Engineer: The target is an archaeal peptidase C39 domain-containing protein, possibly just one domain of it.

Target sequence: MTKFWNDQKYSECQLVTLWNAAMYYGIDVPTQYGAEYKMECVRAKAIHGAAIASGHLINKLGLKAINGRLNWEWIKTNCPIEFPIFCYRGYHSVLMVDVNTVKKRVLLTNYTKGKLCWVSIDNLIKMHNKRVRPIKWVISDC

Starting minibinder sequence: SIFEKLLSLASKLENPEIREAMKEQIRQINDLAKDAEPEDPDDNESKEEIARNVFLQFFLSPGEAMEEDKKNDPQLRQVYQKMMDLLQQ

This is the structural model for those sequences.
Amino acid sequence: MTKFWNDQKYSECQLVTLWNAAMYYGIDVPTQYGAEYKMECVRAKAIHGAAIASGHLINKLGLKAINGRLNWEWIKTNCPIEFPIFCYRGYHSVLMVDVNTVKKRVLLTNYTKGKLCWVSIDNLIKMHNKRVRPIKWVISDC
Amino acid sequence: SIFEKLLSLASKLENPEIREAMKEQIRQINDLAKDAEPEDPDDNESKEEIARNVFLQFFLSPGEAMEEDKKNDPQLRQVYQKMMDLLQQ
């Protein structure tokens, strides 16, 4: 069952990972590339100058961002984790949605077109864009 | 291989800052792609097919830096299109 989005257009990776985090928790999301999806991308660009996850959308989804960590012992129990990897003079956000503790691998969205894939956490950490912090997405109590 | 063909295309770029940034991106994506395994263990997707799809994910949705450089460097725009043609075969 493919319950996450693995496609995106332009600089939408942060919004796509936020909506994937909502789907991780079973929260309803709009149709990808539909009217509401496009409106939120336009809204984010109007507020931030780029399609960055806004506080408005985060709150609307009932989610809260917690600063993530890069060590395996923390990662093993803290999915879903948004992780910024390198991209041509910037970064690309992916979402860790599961772990394999035996093989020390994580299951990623937004990493390969059309599918989820497993990657080793040691290799993934090497690709971290250090100027951008990982995010653990949690359900907001309020 | 897709990696070697993409690297060869990137090497034709005349602007040295863009050339080296593109080559580095291609090398880093290749290292990631070699490690990737399908979610479904019964999926028969080849390593080359996985690599193609990883490259596609990064190249179909380039960041603002890539779009700005393509605007200012017509050769980059042409080479990038050749890379996309290769990846979308």

Analyst: All structures and outcomes here are computed predictions, judged at the binding interface rather than measured.

Engineer: How would Leu32Thr with Glu37Ala change the binder's engagement with the target?

Analyst: Predicted engagement is about the same, so the starting design remains the template. The smaller Thr32 still touches the target's Met127 but loses Tyr111. Ala37 gives up a salt bridge to the target's Arg105 while keeping the backbone hydrogen bond with Trp118, which suggests the charge is dispensable here.

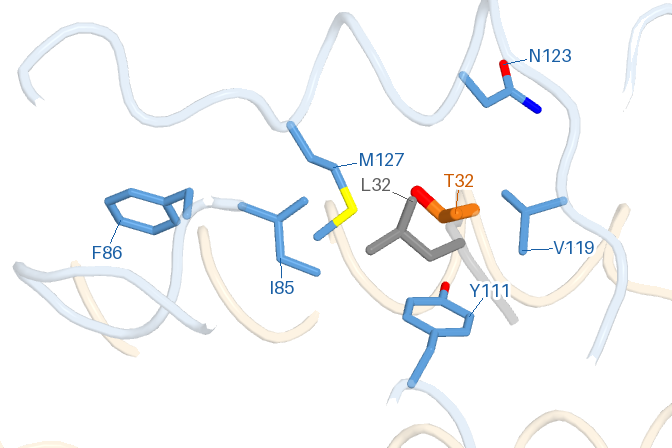
Leu32Thr near the target's Tyr111 and Met127, with the old side chain gray, the new one orange and target residues blue. Dashes in these pictures mark polar contacts in a single prediction; the text goes by what most predictions agree on, which may be fewer bonds.

Engineer: Predict the consequence of Ser61Ala and Glu64Pro for target engagement.

Analyst: Probably little change, and neither is kept. Ala61 lacks the hydroxyl that hydrogen-bonded to the target's Gln8. Glu64 only grazed the target's Gly49 and Ala50, so there was apparently little to lose when Pro64 made no lasting contact.

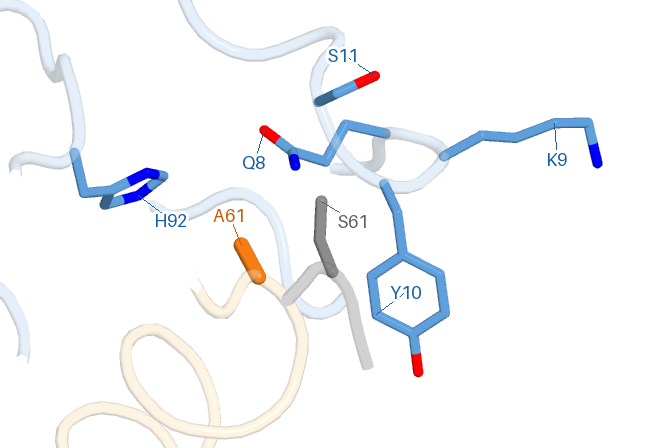
Ser61Ala beside the target's Gln8, Tyr10 and His92.

Engineer: Quick sanity check on Asp35Pro plus Glu64Asp: gain, loss, or wash?

Analyst: A large predicted loss, with no reliable placement of the binder. Asp35, in the binder's second helix, had a salt bridge to the target's Arg105 and hydrogen bonds to Ser120 and Asn123. Proline cannot replace those side-chain interactions and may distort the helix. That makes it the likelier culprit, though Asp64 came with it.

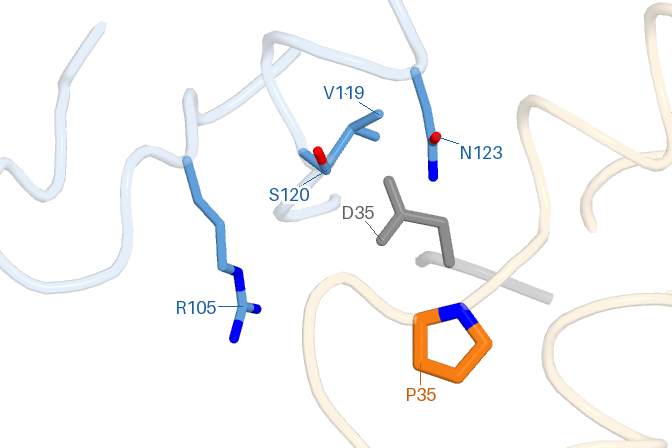
Asp35Pro by the target's Arg105, Ser120 and Asn123.

Engineer: Is the Pro38Gln, Asp69Leu variant worth pursuing for binding?

Analyst: No, it is predicted to bind far worse, and its position on the target is uncertain. The binder's loop residue Pro38 hardly met the target. Asp69, in the third helix, hydrogen-bonded to the target's Tyr88 and paired with Arg89. Leucine can do neither, a plausible cause, although losing Pro38 could also loosen the loop.

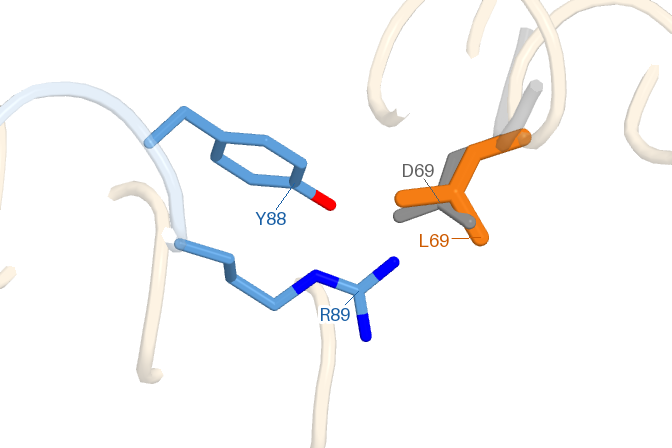
Asp69Leu near the target's Tyr88 and Arg89, with the variant laid onto the earlier design's pose.

Engineer: How would Gly63Leu and Glu64Pro affect engagement?

Analyst: They strengthen it in the prediction, and this becomes the template. Gly63, in the third helix, merely brushed the target's Ser11, whereas Leu63 rests against Gly90 and Tyr91. Pro64 now meets the target's Ala50. The added nonpolar contact may outweigh losses elsewhere, including the binder's Glu37 salt bridge. Pro64 brought no gain alongside Ala61, so leucine or the pairing may matter.

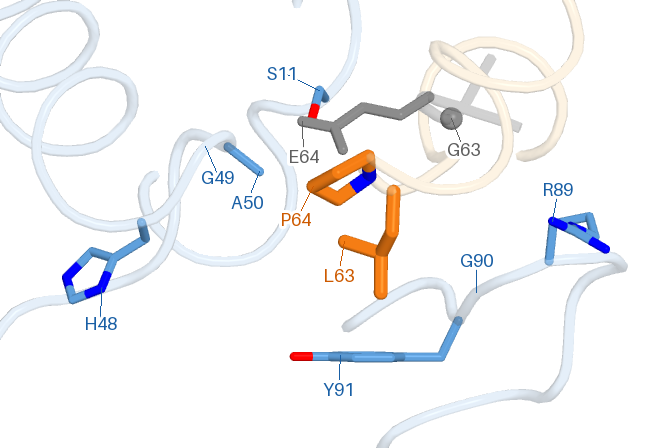
Gly63Leu and Glu64Pro among the target's Ser11, Ala50, Gly90 and Tyr91.

Engineer: What do you predict for Glu39Pro, Gln57Met, Phe58His and Met66Leu together?

Analyst: Probably no real change, so the template stands. Pro39 has no amide hydrogen and loses the backbone bond to the target's Leu116. Met57 trades a hydrogen bond to the target's Asn110 for broader contact that includes His92. His58 fills phenylalanine's place against the target's Ile85, Cys87, His92 and Tyr111, and Leu66 keeps Tyr88 while adding Arg89. Gains and losses may cancel.

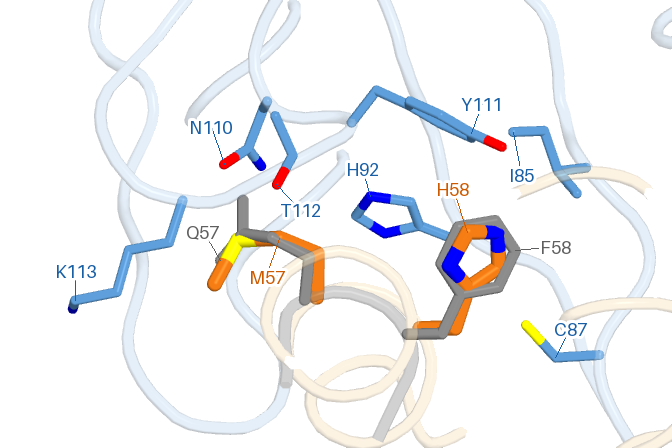
Gln57Met and Phe58His by the target's Ile85, Cys87, His92, Asn110 and Tyr111.

Engineer: Asp35Pro with Phe58Leu: gain, loss, or wash?

Analyst: A large computed loss, with no dependable bound arrangement. Proline again removes the carboxylate that engaged the target's Arg105, Ser120 and Asn123, while leucine removes the flat ring beside Ile85, Cys87, His92 and Tyr111. Both variants containing Pro35 fare badly, so I suspect it and cannot judge Leu58 separately.

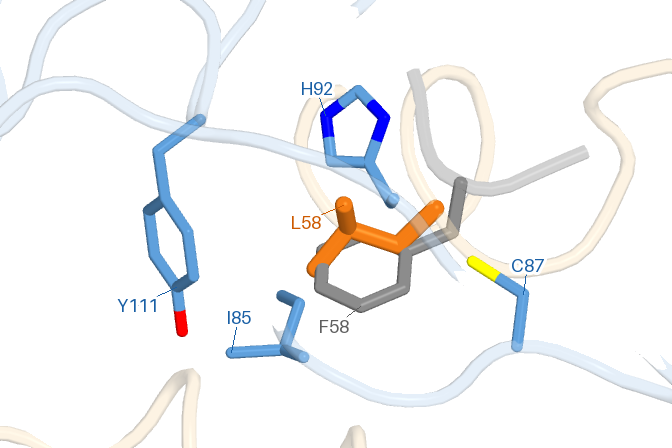
Phe58Leu amid the target's Ile85, Cys87, His92 and Tyr111.

Engineer: Is Asp40Pro with Leu60Lys worth pursuing?

Analyst: Yes, it is predicted to bind better, and both mutations join the template. In the binder's loop, Asp40 had no stable contact, but Pro40 makes a backbone hydrogen bond to the target's Lys115, perhaps by stiffening the loop. Leu60 lay along the target's Gln8, Lys9 and Tyr10. Lys60 adds a salt bridge to Asp7 and a hydrogen bond to Gln8's backbone, despite the like charge of the target's Lys113 nearby. Either mutation could be responsible.

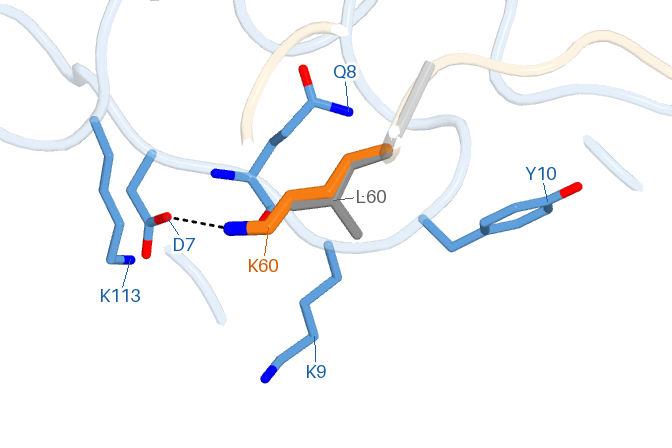
Leu60Lys near the target's Asp7, Gln8 and Lys113.

Engineer: How would Glu39Asp and Ala65Asp change engagement?

Analyst: They leave predicted engagement about level and are not adopted. The shorter Asp39 keeps the backbone bond to the target's Leu116, loses Leu107, and leans on Trp118 instead of hydrogen-bonding to it. Asp65 touches the target's Arg89 as alanine did, without forming a salt bridge.

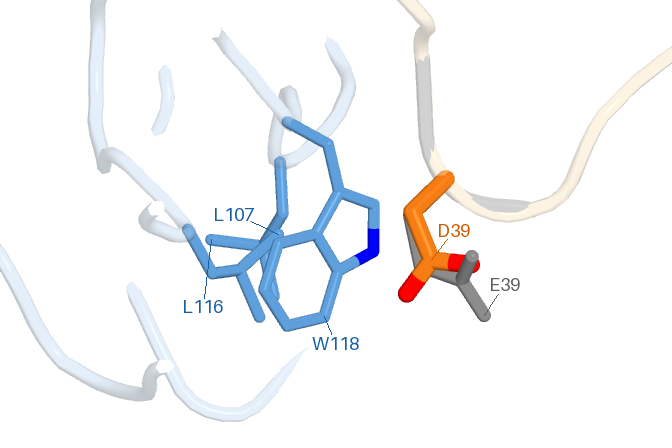
Glu39Asp beside the target's Leu107, Leu116 and Trp118.

Engineer: Predict the consequence of Glu39Gln and Leu56Met.

Analyst: Probably much the same engagement, so the template holds. Gln39 retains the backbone bond to the target's Leu116 but loses Leu107 and the hydrogen bond to Trp118. Met56 lies against the target's Lys113, which leucine only skimmed. These look like minor exchanges.

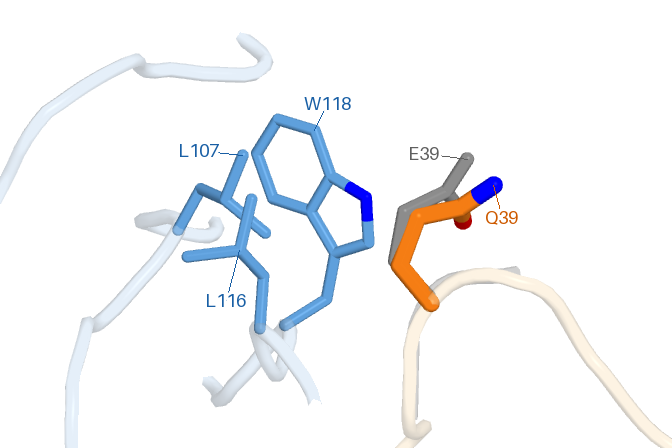
Glu39Gln next to the target's Leu107, Leu116 and Trp118.

Engineer: Quick check on Ala21Ile, Glu39Asp, Pro62Ala and Ala65Asp: gain, loss, or wash?

Analyst: A predicted gain, and all four carry forward. Ile21, in the second helix, offers the target's Tyr88 a larger nonpolar surface than alanine did. Ala62 meets that same ring, whereas Pro62 contacted the target's Tyr10 and Ser11. Asp65 also reaches Tyr88 and hydrogen-bonds to the backbone of the target's Gly90, while the binder's Glu17 gains a salt bridge to Arg89. Asp39 holds the target's Leu116 and Trp118.

The two aspartate mutations made no difference as a pair, so I infer that Ile21, Ala62 or both help the binder settle around Tyr88, possibly in concert with them.

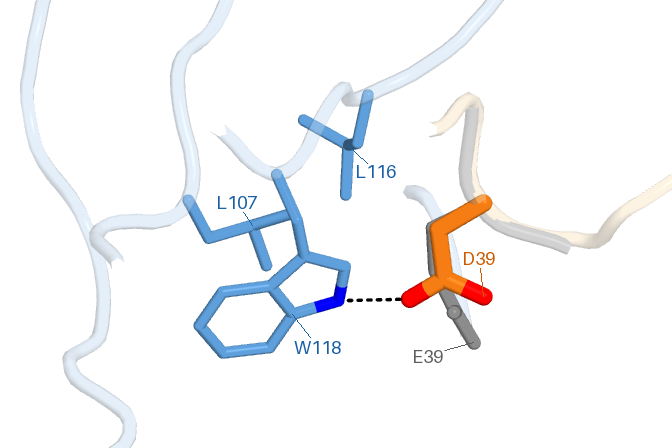
Glu39Asp against the target's Leu107, Leu116 and Trp118.

Engineer: Is the Gln28Met, Pro41Asp variant worth pursuing for binding?

Analyst: No, it is expected to bind worse. Met28 keeps glutamine's contact with the target's Met127 and adds Phe86. However, Asp41 loses proline's faint touch on the target's Lys115, and the binder's Pro38 and Pro40 let go of that lysine too. A less ordered loop may cost more than methionine adds.

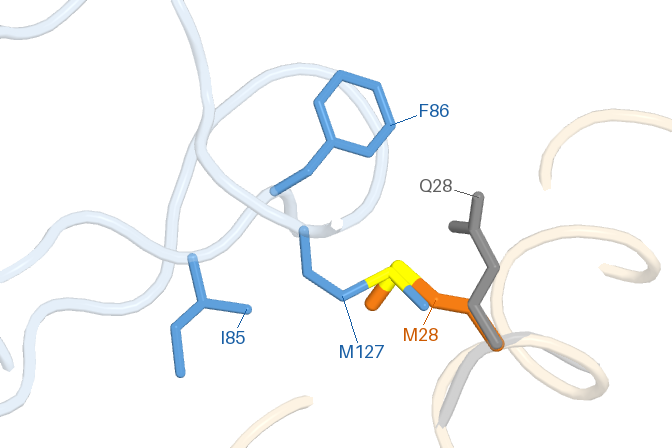
Gln28Met near the target's Ile85, Phe86 and Met127.

Engineer: What would Glu45Lys and Met66Phe do to engagement?

Analyst: They weaken it in the model, so both are dropped. Lys45 reverses the charge and loses the salt bridge to the target's Lys115, although the binder's Asp42 forms one instead. Phe66 touches the target's Tyr88 as methionine did, but the binder's Ala62 loses that ring. Charge reversal or crowding could be the cause.

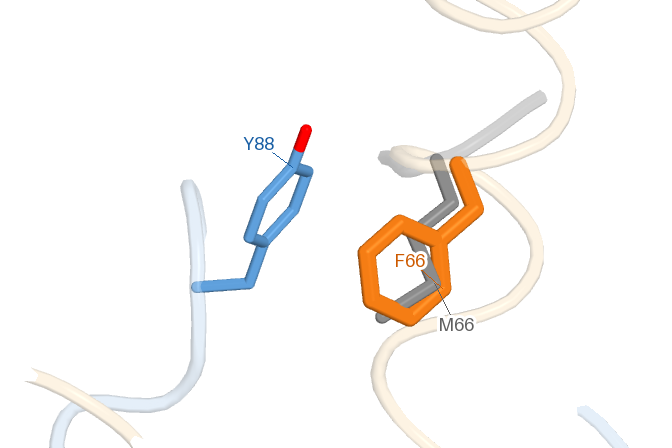
Met66Phe beside the target's Tyr88.

Engineer: Predict the effect of Glu37Met, Gln57Tyr, Met66Leu and Asp69Ile.

Analyst: Probably far weaker engagement. Met37 loses the salt bridge to the target's Arg105. Tyr57 reaches the target's His92 but gives up Lys113 and the hydrogen bond to Asn110. Leu66 and Ile69 both touch the target's Tyr88, yet Asp69's hydrogen bond to it is gone, as are the salt bridges from the binder's Asp69 and Glu17 to Arg89. Earlier variants tolerated Ala37 and Leu66, so suspicion falls on Ile69, echoing Leu69, or on the bulky Tyr57.

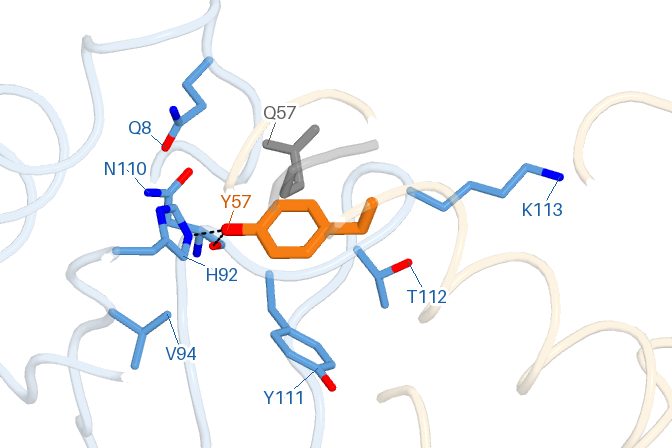
Gln57Tyr among the target's His92, Asn110, Tyr111 and Lys113.

Engineer: Pro40Tyr plus Met66Phe: gain, loss, or wash?

Analyst: A predicted loss. Tyr40 only brushes the target's Lys115, without the backbone hydrogen bond that Pro40 made. Phe66 stays on the target's Tyr88, and the binder's Ala62 again loses it. That repetition suggests phenylalanine crowds the site, though it has never been changed alone.

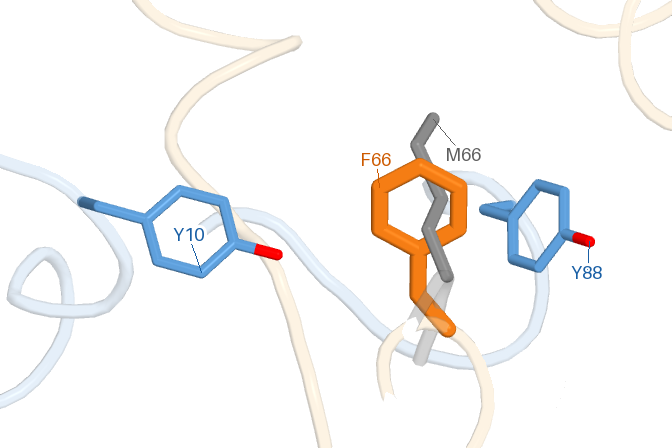
Met66Phe with the target's Tyr10 and Tyr88.

Engineer: Is Asp39Glu with Lys60His worth pursuing?

Analyst: Not for binding, which is predicted to stay about the same, so the template is retained. Glu39 preserves the hydrogen bonds to the target's Leu116 and Trp118. His60 keeps the target's Gln8 contact and the backbone bond with Ser11, and sheds both the Asp7 salt bridge and the like-charge encounter with Lys113. Those may offset each other, so the salt bridge does not look essential.

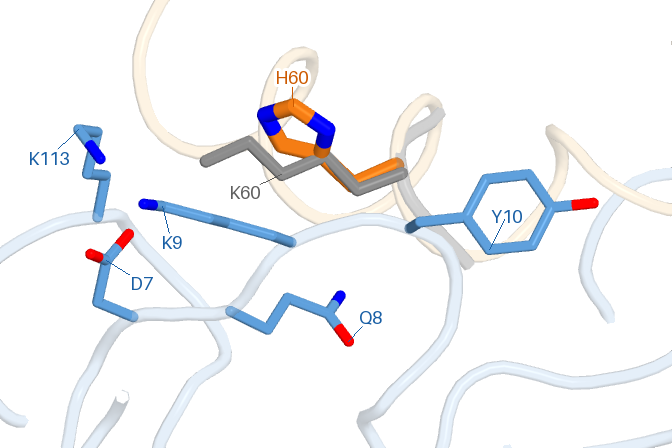
Lys60His near the target's Asp7, Gln8 and Lys113.

Engineer: Which design comes out best overall?

Analyst: The template carrying Ala21Ile, Glu39Asp, Asp40Pro, Leu60Lys, Pro62Ala, Gly63Leu, Glu64Pro and Ala65Asp. It is predicted to bind far better than the start, with a confidently modelled interface.

Its sequence: SIFEKLLSLASKLENPEIREIMKEQIRQINDLAKDAEPDPPDDNESKEEIARNVFLQFFKSALPDMEEDKKNDPQLRQVYQKMMDLLQQ

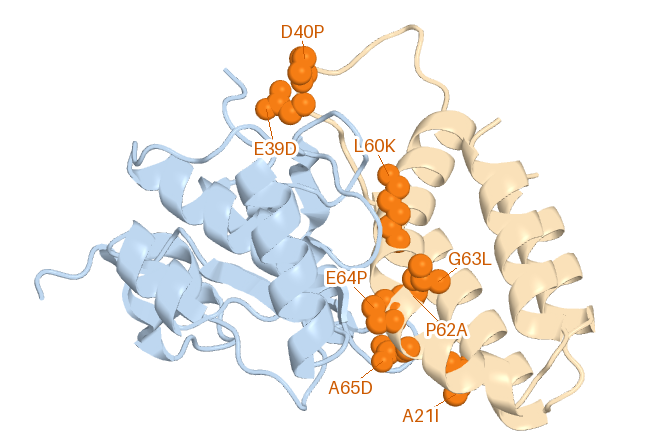
The whole final complex, with the target pale blue, the binder pale orange and side chains that differ from the start as orange spheres.

Engineer: What does this target want from a binder?

Analyst: The predictions favor surrounding the target's Tyr88 with nonpolar side chains, here Ile21, Met22, Ala62 and Met66, with acids nearby. Asp69 engages both Tyr88 and Arg89, Glu17 pairs with Arg89, and Asp65 reaches Gly90's backbone.

They also favor the binder's Asp35 against the target's Ser120 and Asn123, and a ring at binder position 58, phenylalanine or histidine, beside Ile85, Cys87 and His92. Glutamine or methionine suits binder position 57, and lysine or histidine position 60. Leu63 and Pro64 supply nonpolar contact with the target's Tyr10 and Ser11.

The binder's loop holds the target's Lys115, Leu116 and Trp118 largely through backbone bonds. Side chains at 37 and 39 can vary, while Pro40, Pro41 and an acid at 45 look worth keeping.

Mutations mostly share their blame with partners, but the predictions argue against proline at binder position 35, a nonpolar residue at 69, phenylalanine at 66 and a positive charge facing the target's Lys115.